Student: The target is a DUF3037 domain-containing protein from Bacteroidota: MPEKTLYEYAVVRLVPRVEREEFINVGVALYCRKNRFANVLFHIDETRAHLLCPDVDLEMIRKHLESFVKICVGDKDGGKLATLDLTERFRWLTANRSTVIQCSPVHPGLCNDPAVTLQLLFEKLVL

The starting antibody Fv is: VH: QVQLQESGPGLVKPSETLSLTCTVSGFSVIGNFWHWVRQAPGKGLEWLGVIFGKADTYYNTPFTSRLTISVDTSKNQFSLKLSSVTAADTAVYYCARLMILHFSHWGQGTLVTVSS VL: EIVLTQSPDFQSVTPKEKVTITCRASQSIDSLLHWYQQKPDQSPKLLIKHASTLASGIPSRFSGSGSGTDFTLTINSLEAEDAATYYCQQLYTTRSTFGQGTKLEIK

The predicted pose of the binder on its target:
Amino acid sequence: MPEKTLYEYAVVRLVPRVEREEFINVGVALYCRKNRFANVLFHIDETRAHLLCPDVDLEMIRKHLESFVKICVGDKDGGKLATLDLTERFRWLTANRSTVIQCSPVHPGLCNDPAVTLQLLFEKLVL
Amino acid sequence: QVQLQESGPGLVKPSETLSLTCTVSGFSVIGNFWHWVRQAPGKGLEWLGVIFGKADTYYNTPFTSRLTISVDTSKNQFSLKLSSVTAADTAVYYCARLMILHFSHWGQGTLVTVSS
Amino acid sequence: EIVLTQSPDFQSVTPKEKVTITCRASQSIDSLLHWYQQKPDQSPKLLIKHASTLASGIPSRFSGSGSGTDFTLTINSLEAEDAATYYCQQLYTTRSTFGQGTKLEIK
Repeated sequence: MPEKTLYEYAVVRLVPRVEREEFINVGVALYCRKNRFANVLFHIDETRAHLLCPDVDLEMIRKHLESFVKICVGDKDGGKLATLDLTERFRWLTANRSTVIQCSPVHPGLCNDPAVTLQLLFEKLVL
Repeated sequence: QVQLQESGPGLVKPSETLSLTCTVSGFSVIGNFWHWVRQAPGKGLEWLGVIFGKADTYYNTPFTSRLTISVDTSKNQFSLKLSSVTAADTAVYYCARLMILHFSHWGQGTLVTVSS
Repeated sequence: EIVLTQSPDFQSVTPKEKVTITCRASQSIDSLLHWYQQKPDQSPKLLIKHASTLASGIPSRFSGSGSGTDFTLTINSLEAEDAATYYCQQLYTTRSTFGQGTKLEIK
């Protein structure tokens, strides 16, 4: 049996009105140090988002999620945070914050292939 | 709706580089898994490779020395370059989006002919 | 590399018959196998995901089964429009592979 590797993930949450603390799951971020893997998948269920907040600005939310992805993958257009190393980017993105895009606590696990695991978690937790 | 559209030259000379672009609409190219698949006339589907993240790529083994897949976030596109082509590279080329470990969205396909 | 071997390569079938296509993987891939239908001059179309889950909009005459190394696509009452080439595909690892294809024709 091939040796499994440690990964960490967090659920990415849309909190349309931060003061109400109501949210829906919109993504999964996953990090695996051994494979030098960090990536994020997103999907917004617009019907559920509008039920939480009829006036939600989905275009603004998509821009925040794009910035989240750019920092996670180290894209040059992700600003100063995207220049941090892989571990620091993941820790910064998953830190506790009071913003419209928030993360769940980080959860550890073991996987054979982190890219495959990310997609399985995304299906289970977001779709 | 997510839509994928391949574009590029339909004719490429032997020994040159085949270059294709897939334009993504209805979804951001960043944060997804983008694949290229081809099909020679009368033959089966052949997976070429994938890109995800900034530059995380995996290529099918026979293509590792000739294939480059890249993403252009400013144009919401991803691209394929296959160098040193021969007639054996004549095929319909598809771009595809991976979702939940299967190809949920495919481009319409574009025929590239390698001929003098 | 995970090799997928389909059987048969070709089958000529009568409408309303039951058709079975198999896909065998060179190693266990759990249930991470998908089936696609491709008609002439068209892009492939997802039929079955994760070995047995019917894709949206696909008629219930299609079904899939299996896990590990042996997988089956079944068409319970063949319709004329089911004449096509069928492919299995794995994504157990990031390096995907396809089976060689099974062509169904109507007698």

How does it sit?

Tutor: All structures and outcomes here are computed estimates, not measurements. Binder residues are marked HC (heavy chain) or LC (light chain) and numbered sequentially along each chain; unmarked residues are the target's.

HC L98, M99, I100 and L101 in CDR-H3 cover the target's last helix and tail, from V116 to L127. HC F33 lies against L41, A115, L118 and Q119, HC I30 against V69 and K70, and HC F52 against F37. LC H50 hydrogen-bonds to E123, and LC T94 to D113. Each candidate is compared with the template, the best design so far.

Student: What does HC F52Q do to the bound state?

Tutor: It is predicted to destabilise it greatly. The CDR-H2 phenylalanine rests on F37 in a target strand, whereas the glutamine cannot be placed reliably. Losing the aromatic contact may be the cost. The start remains the template.

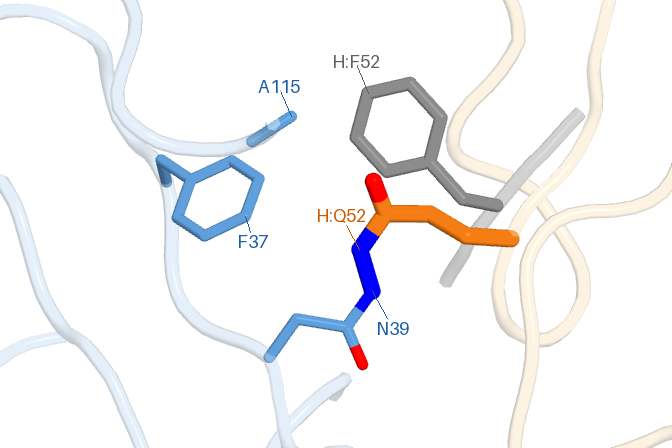
HC F52Q beside F37, N39 and A115, with the old side chain gray, the new one orange and target residues blue. Only one of the repeated predictions is pictured each time, with dashes for its possible hydrogen bonds; only those that persist from model to model count as bonds in the text.

Student: Is the HC L98E version a better binder?

Tutor: No, it is predicted to be poorer, and is dropped. Leucine leans on Q119, while glutamate's position is uncertain. A negative charge is probably costly to shelter against this helix.

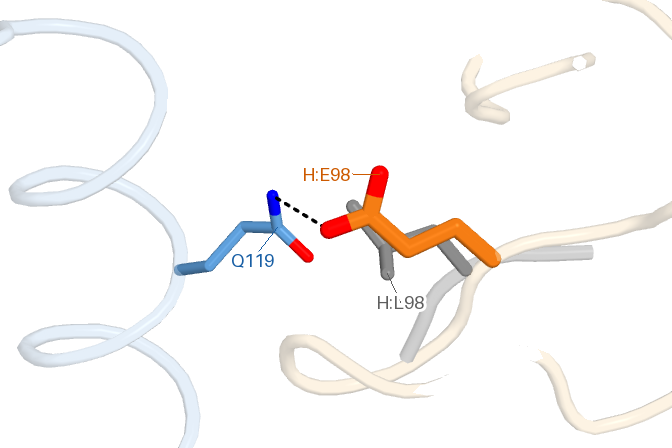
HC L98E beside target Q119.

Student: How do HC M99R and LC T94S affect the favourability of binding?

Tutor: Computed favourability goes up, making this the template. Methionine's packing on L127 gives way to an arginine that only grazes H43, Q119 and L127. In CDR-L3, serine keeps threonine's backbone and side-chain hydrogen bonds to D113. Elsewhere, HC T73 gains a bond to D75, and LC H50 loses its bond to E123. These contacts don't clearly explain the gain, and neither replacement can be credited alone.

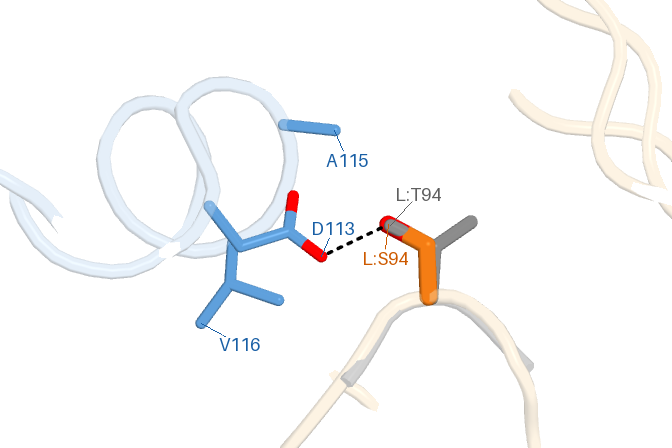
LC T94S beside target D113, A115 and V116.

Student: Could HC I30A give a tighter hold?

Tutor: No, the modelled hold is looser, so isoleucine stays. In the template, this CDR-H1 residue rests on V69 and D75. Alanine scarcely reaches V69, suggesting that it is too short to cover this patch.

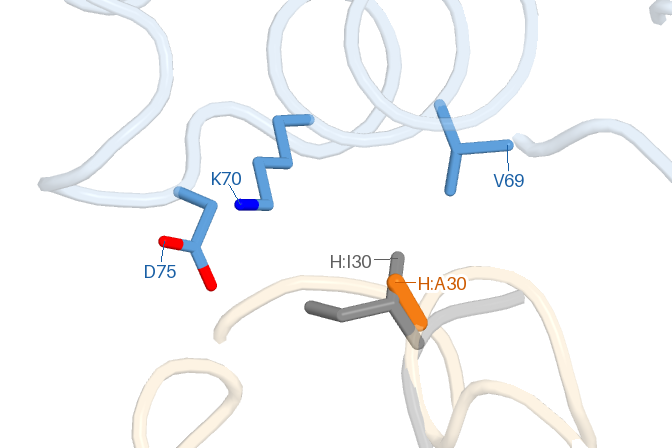
HC I30A beside target V69, K70 and D75.

Student: Is HC F52Q with HC K54P an improvement for binding?

Tutor: Yes, a large predicted improvement, and both carry forward. Glutamine trades packing on F37 for a backbone hydrogen bond to N39. Proline settles against V73 and D75, which lysine only skims, and HC I100 gains a backbone bond to Q119. Since glutamine fares badly without it, proline may shape CDR-H2 so that glutamine fits.

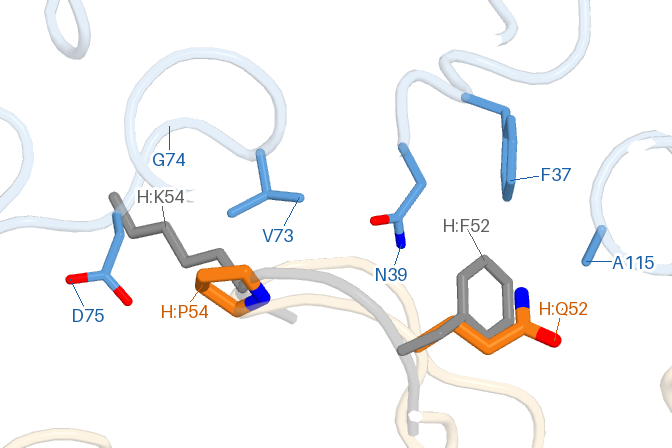
HC K54P and F52Q beside target F37, N39, V73 and D75.

Student: How would you characterise the impact of HC D56N on the bound state?

Tutor: It is stabilised in the prediction, and this becomes the template. Aspartate in CDR-H2 hardly meets F37; asparagine lies against it and hydrogen-bonds to the R36 backbone. An amide can donate a hydrogen bond where a carboxylate cannot, and being neutral probably suits the neighbouring ring.

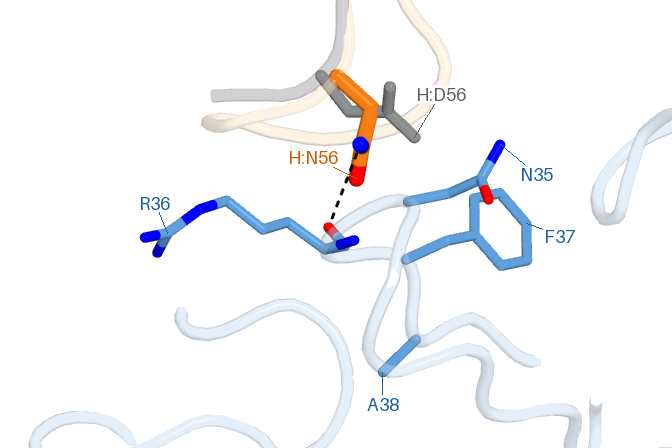
HC D56N beside target R36 and F37.

Student: Does the LC I29V version bind better than the template?

Tutor: No, they are predicted to be on par, so the template stands. Neither CDR-L1 side chain makes lasting contact with the target. HC T73's packing on D75 and HC L101's backbone bond to Q119 disappear, without evident cost.

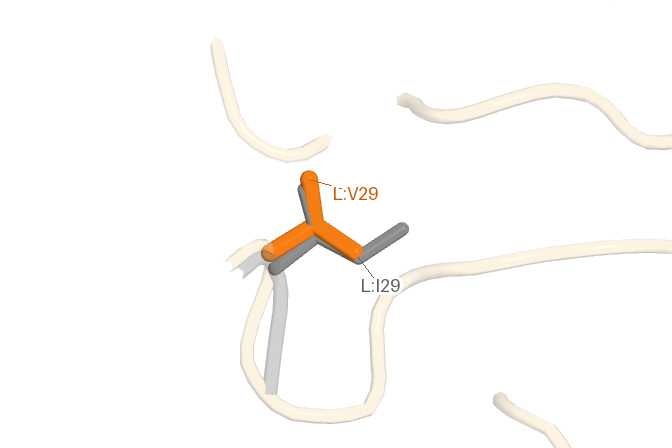
LC I29V, with no target residue near enough to draw.

Student: How does binding favourability respond to HC R99N with LC S94I?

Tutor: It is computed to fall sharply, and neither is kept. In the current template, arginine bonds to the F42 backbone and lies on F122; the shorter asparagine merely brushes Q119. Isoleucine keeps the backbone bond to D113 and contacts D113 and A115, but lacks serine's bonding hydroxyl. HC N56 and HC T73 also lose their bonds to R36 and D75, though LC Y92 gains contact with N112. Either replacement could be responsible.

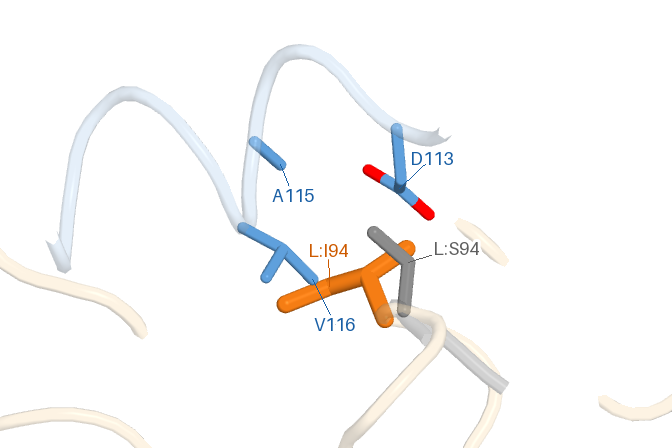
LC S94I beside target D113, A115 and V116.

Student: Could HC Q52H with LC Y92R tighten the hold?

Tutor: No, a looser hold is expected, and the template stays. Histidine retains the backbone bond to N39 and adds packing on A115. In CDR-L3, arginine only skims N112 and V116, as tyrosine does. The contacts leave this decline unexplained.

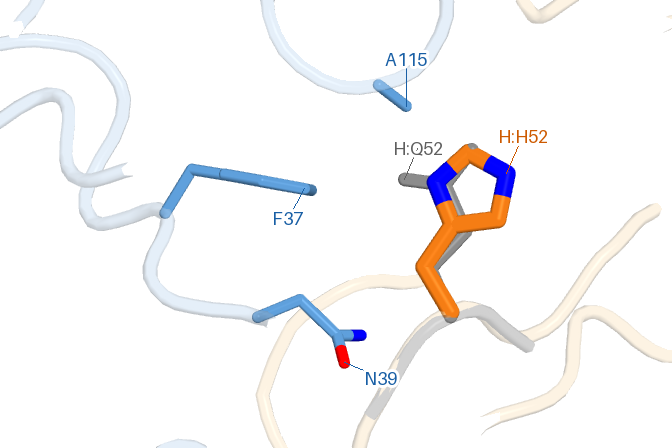
HC Q52H beside target F37, N39 and A115.

Student: Is the candidate with HC I30Y and HC Q52D an improvement?

Tutor: No, it is a large step backward for predicted binding, and is set aside. Tyrosine preserves packing on V69 and K70 and adds a hydrogen bond to D75. Aspartate, however, loses the backbone bond to N39, while HC N56 loses its bond to R36 and HC T73 its bond to D77. The new charge may unsettle CDR-H2, or the bulky ring may displace its neighbours.

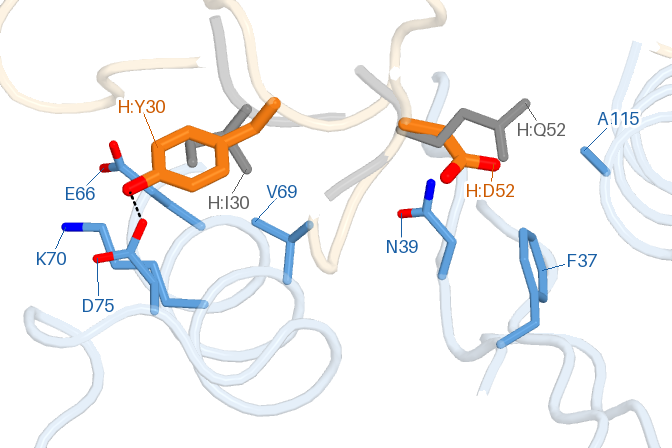
HC I30Y and Q52D beside target N39, V69, K70 and D75.

Student: What happens to the bound state with HC P54N and HC I100S?

Tutor: The modelled complex is destabilised, so neither carries forward. Asparagine still meets V73 and adds D75. Serine keeps the backbone bond to Q119 but gives up isoleucine's packing on F122, E123 and L127. HC Q52 and HC L101 lose their backbone bonds, although HC R99 gains a bond to H43. Less hydrophobic cover and a more flexible CDR-H2 are both plausible causes.

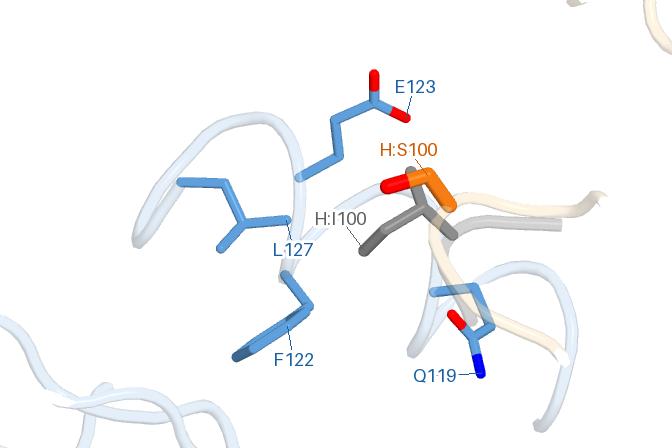
HC I100S beside target Q119, F122, E123 and L127.

Student: Do HC L101V and LC S94H make a better binder?

Tutor: No, a much poorer one by prediction, leaving the template unchanged. Leucine spans V116, Q119 and L120 and makes a backbone bond to Q119; valine reaches only L120. Histidine keeps the bonds to D113. Some contacts appear, including LC L32 on L120, but HC N56 loses its bond to R36. Shorter reach along the helix may matter, though histidine's bulk could too.

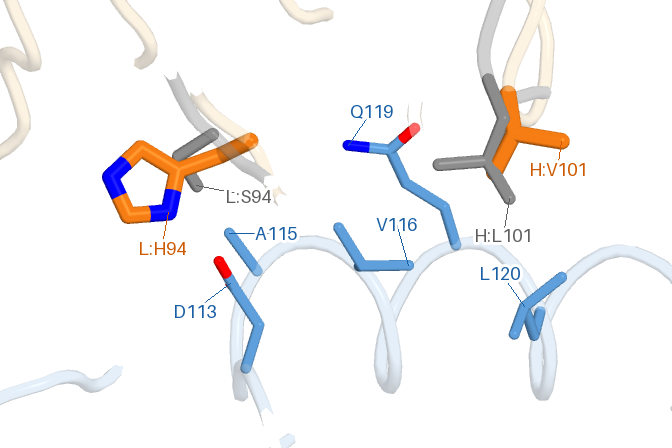
HC L101V and LC S94H beside target D113, V116, Q119 and L120.

Student: How is the favourability of binding affected by HC P54K?

Tutor: It is predicted to go down, so proline stays. Proline sits against V73, whereas lysine only grazes the stretch from V73 to K76. The bonds from HC Q52 to N39, HC N56 to R36 and HC T73 to D77 all vanish. This single replacement supports the idea that proline's rigid ring organises the surrounding loop.

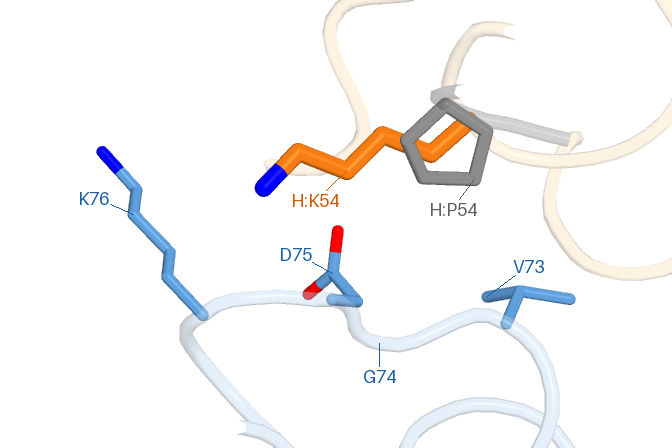
HC P54K beside target V73, G74, D75 and K76.

Student: Could HC I100L give a tighter hold?

Tutor: No, the expected hold stays similar, and isoleucine is retained. Both side chains cover F122, E123 and L127, with a backbone bond to Q119, although HC L101's bond to Q119 is lost. This patch seems to accept either hydrophobic shape.

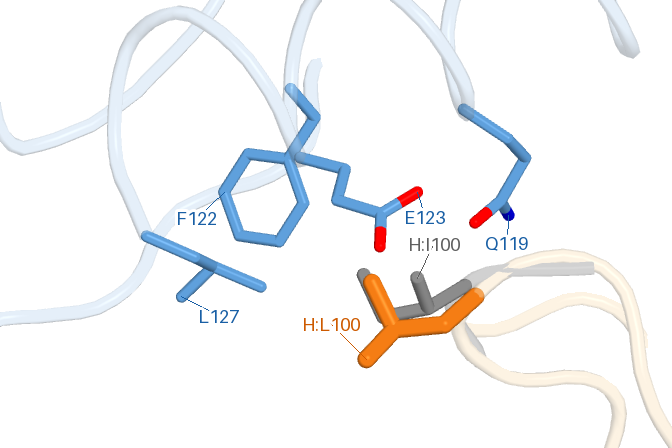
HC I100L beside target Q119, F122, E123 and L127.

Student: Does HC L98N improve on the template for binding?

Tutor: Yes, it is a predicted improvement, and is kept. Leucine simply rests on Q119, while asparagine hydrogen-bonds to it, apparently outweighing HC I100's lost packing on E123. Given glutamate's poorer showing here, the site seems to favour a compact, uncharged polar partner.

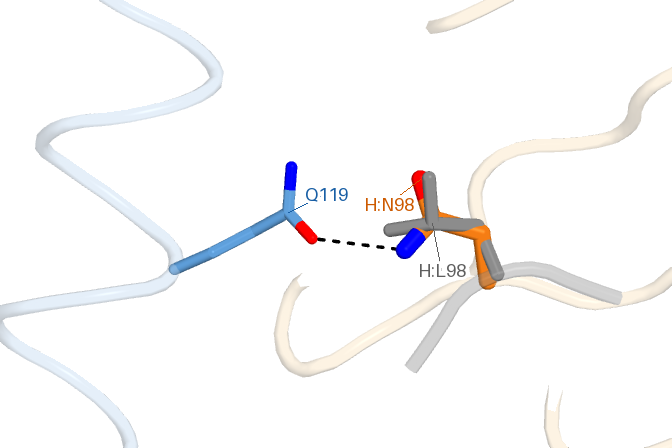
HC L98N beside target Q119.

Student: Which design is best overall?

Tutor: The one carrying HC F52Q, K54P, D56N, L98N and M99R with LC T94S: VH: QVQLQESGPGLVKPSETLSLTCTVSGFSVIGNFWHWVRQAPGKGLEWLGVIQGPANTYYNTPFTSRLTISVDTSKNQFSLKLSSVTAADTAVYYCARNRILHFSHWGQGTLVTVSS VL: EIVLTQSPDFQSVTPKEKVTITCRASQSIDSLLHWYQQKPDQSPKLLIKHASTLASGIPSRFSGSGSGTDFTLTINSLEAEDAATYYCQQLYTSRSTFGQGTKLEIK

It is predicted to bind far better than the start, and its interface is modelled with confidence.

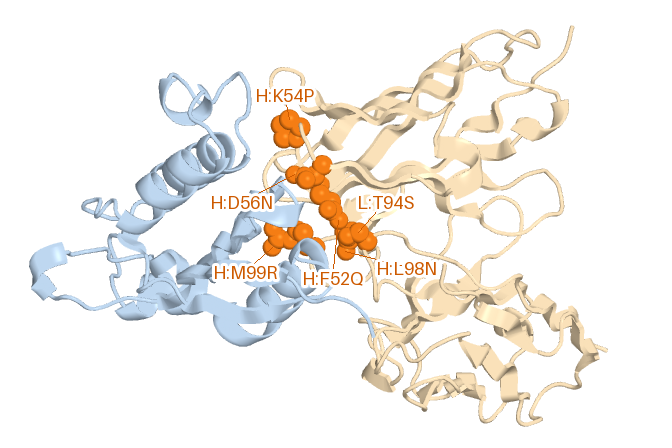
The final complex, with the target pale blue, the binder pale orange and side chains that differ from the start as orange spheres.

Student: What does this target want from a binder?

Tutor: The predictions favour sizeable hydrophobic side chains: HC I30 on V69 and K70, isoleucine or leucine at HC 100 on F122 and L127, and HC L101 along V116 to L120. HC F33 adds packing, and framework residues HC D72 and T73 engage the D75 to D77 loop, though none of these three is varied.

Around that packing, they favour neutral hydrogen-bonding partners: HC N98 for Q119, HC N56 for R36, and HC Q52 for N39, provided HC P54 accompanies it. HC R99 near F42 and a small hydroxyl at LC 94 for D113 are supported only by paired replacements.

They argue against acidic residues at HC 56 and 98, and possibly HC 52, against shrinking the side chains at HC 30, 100 or 101, and against removing the CDR-H2 proline.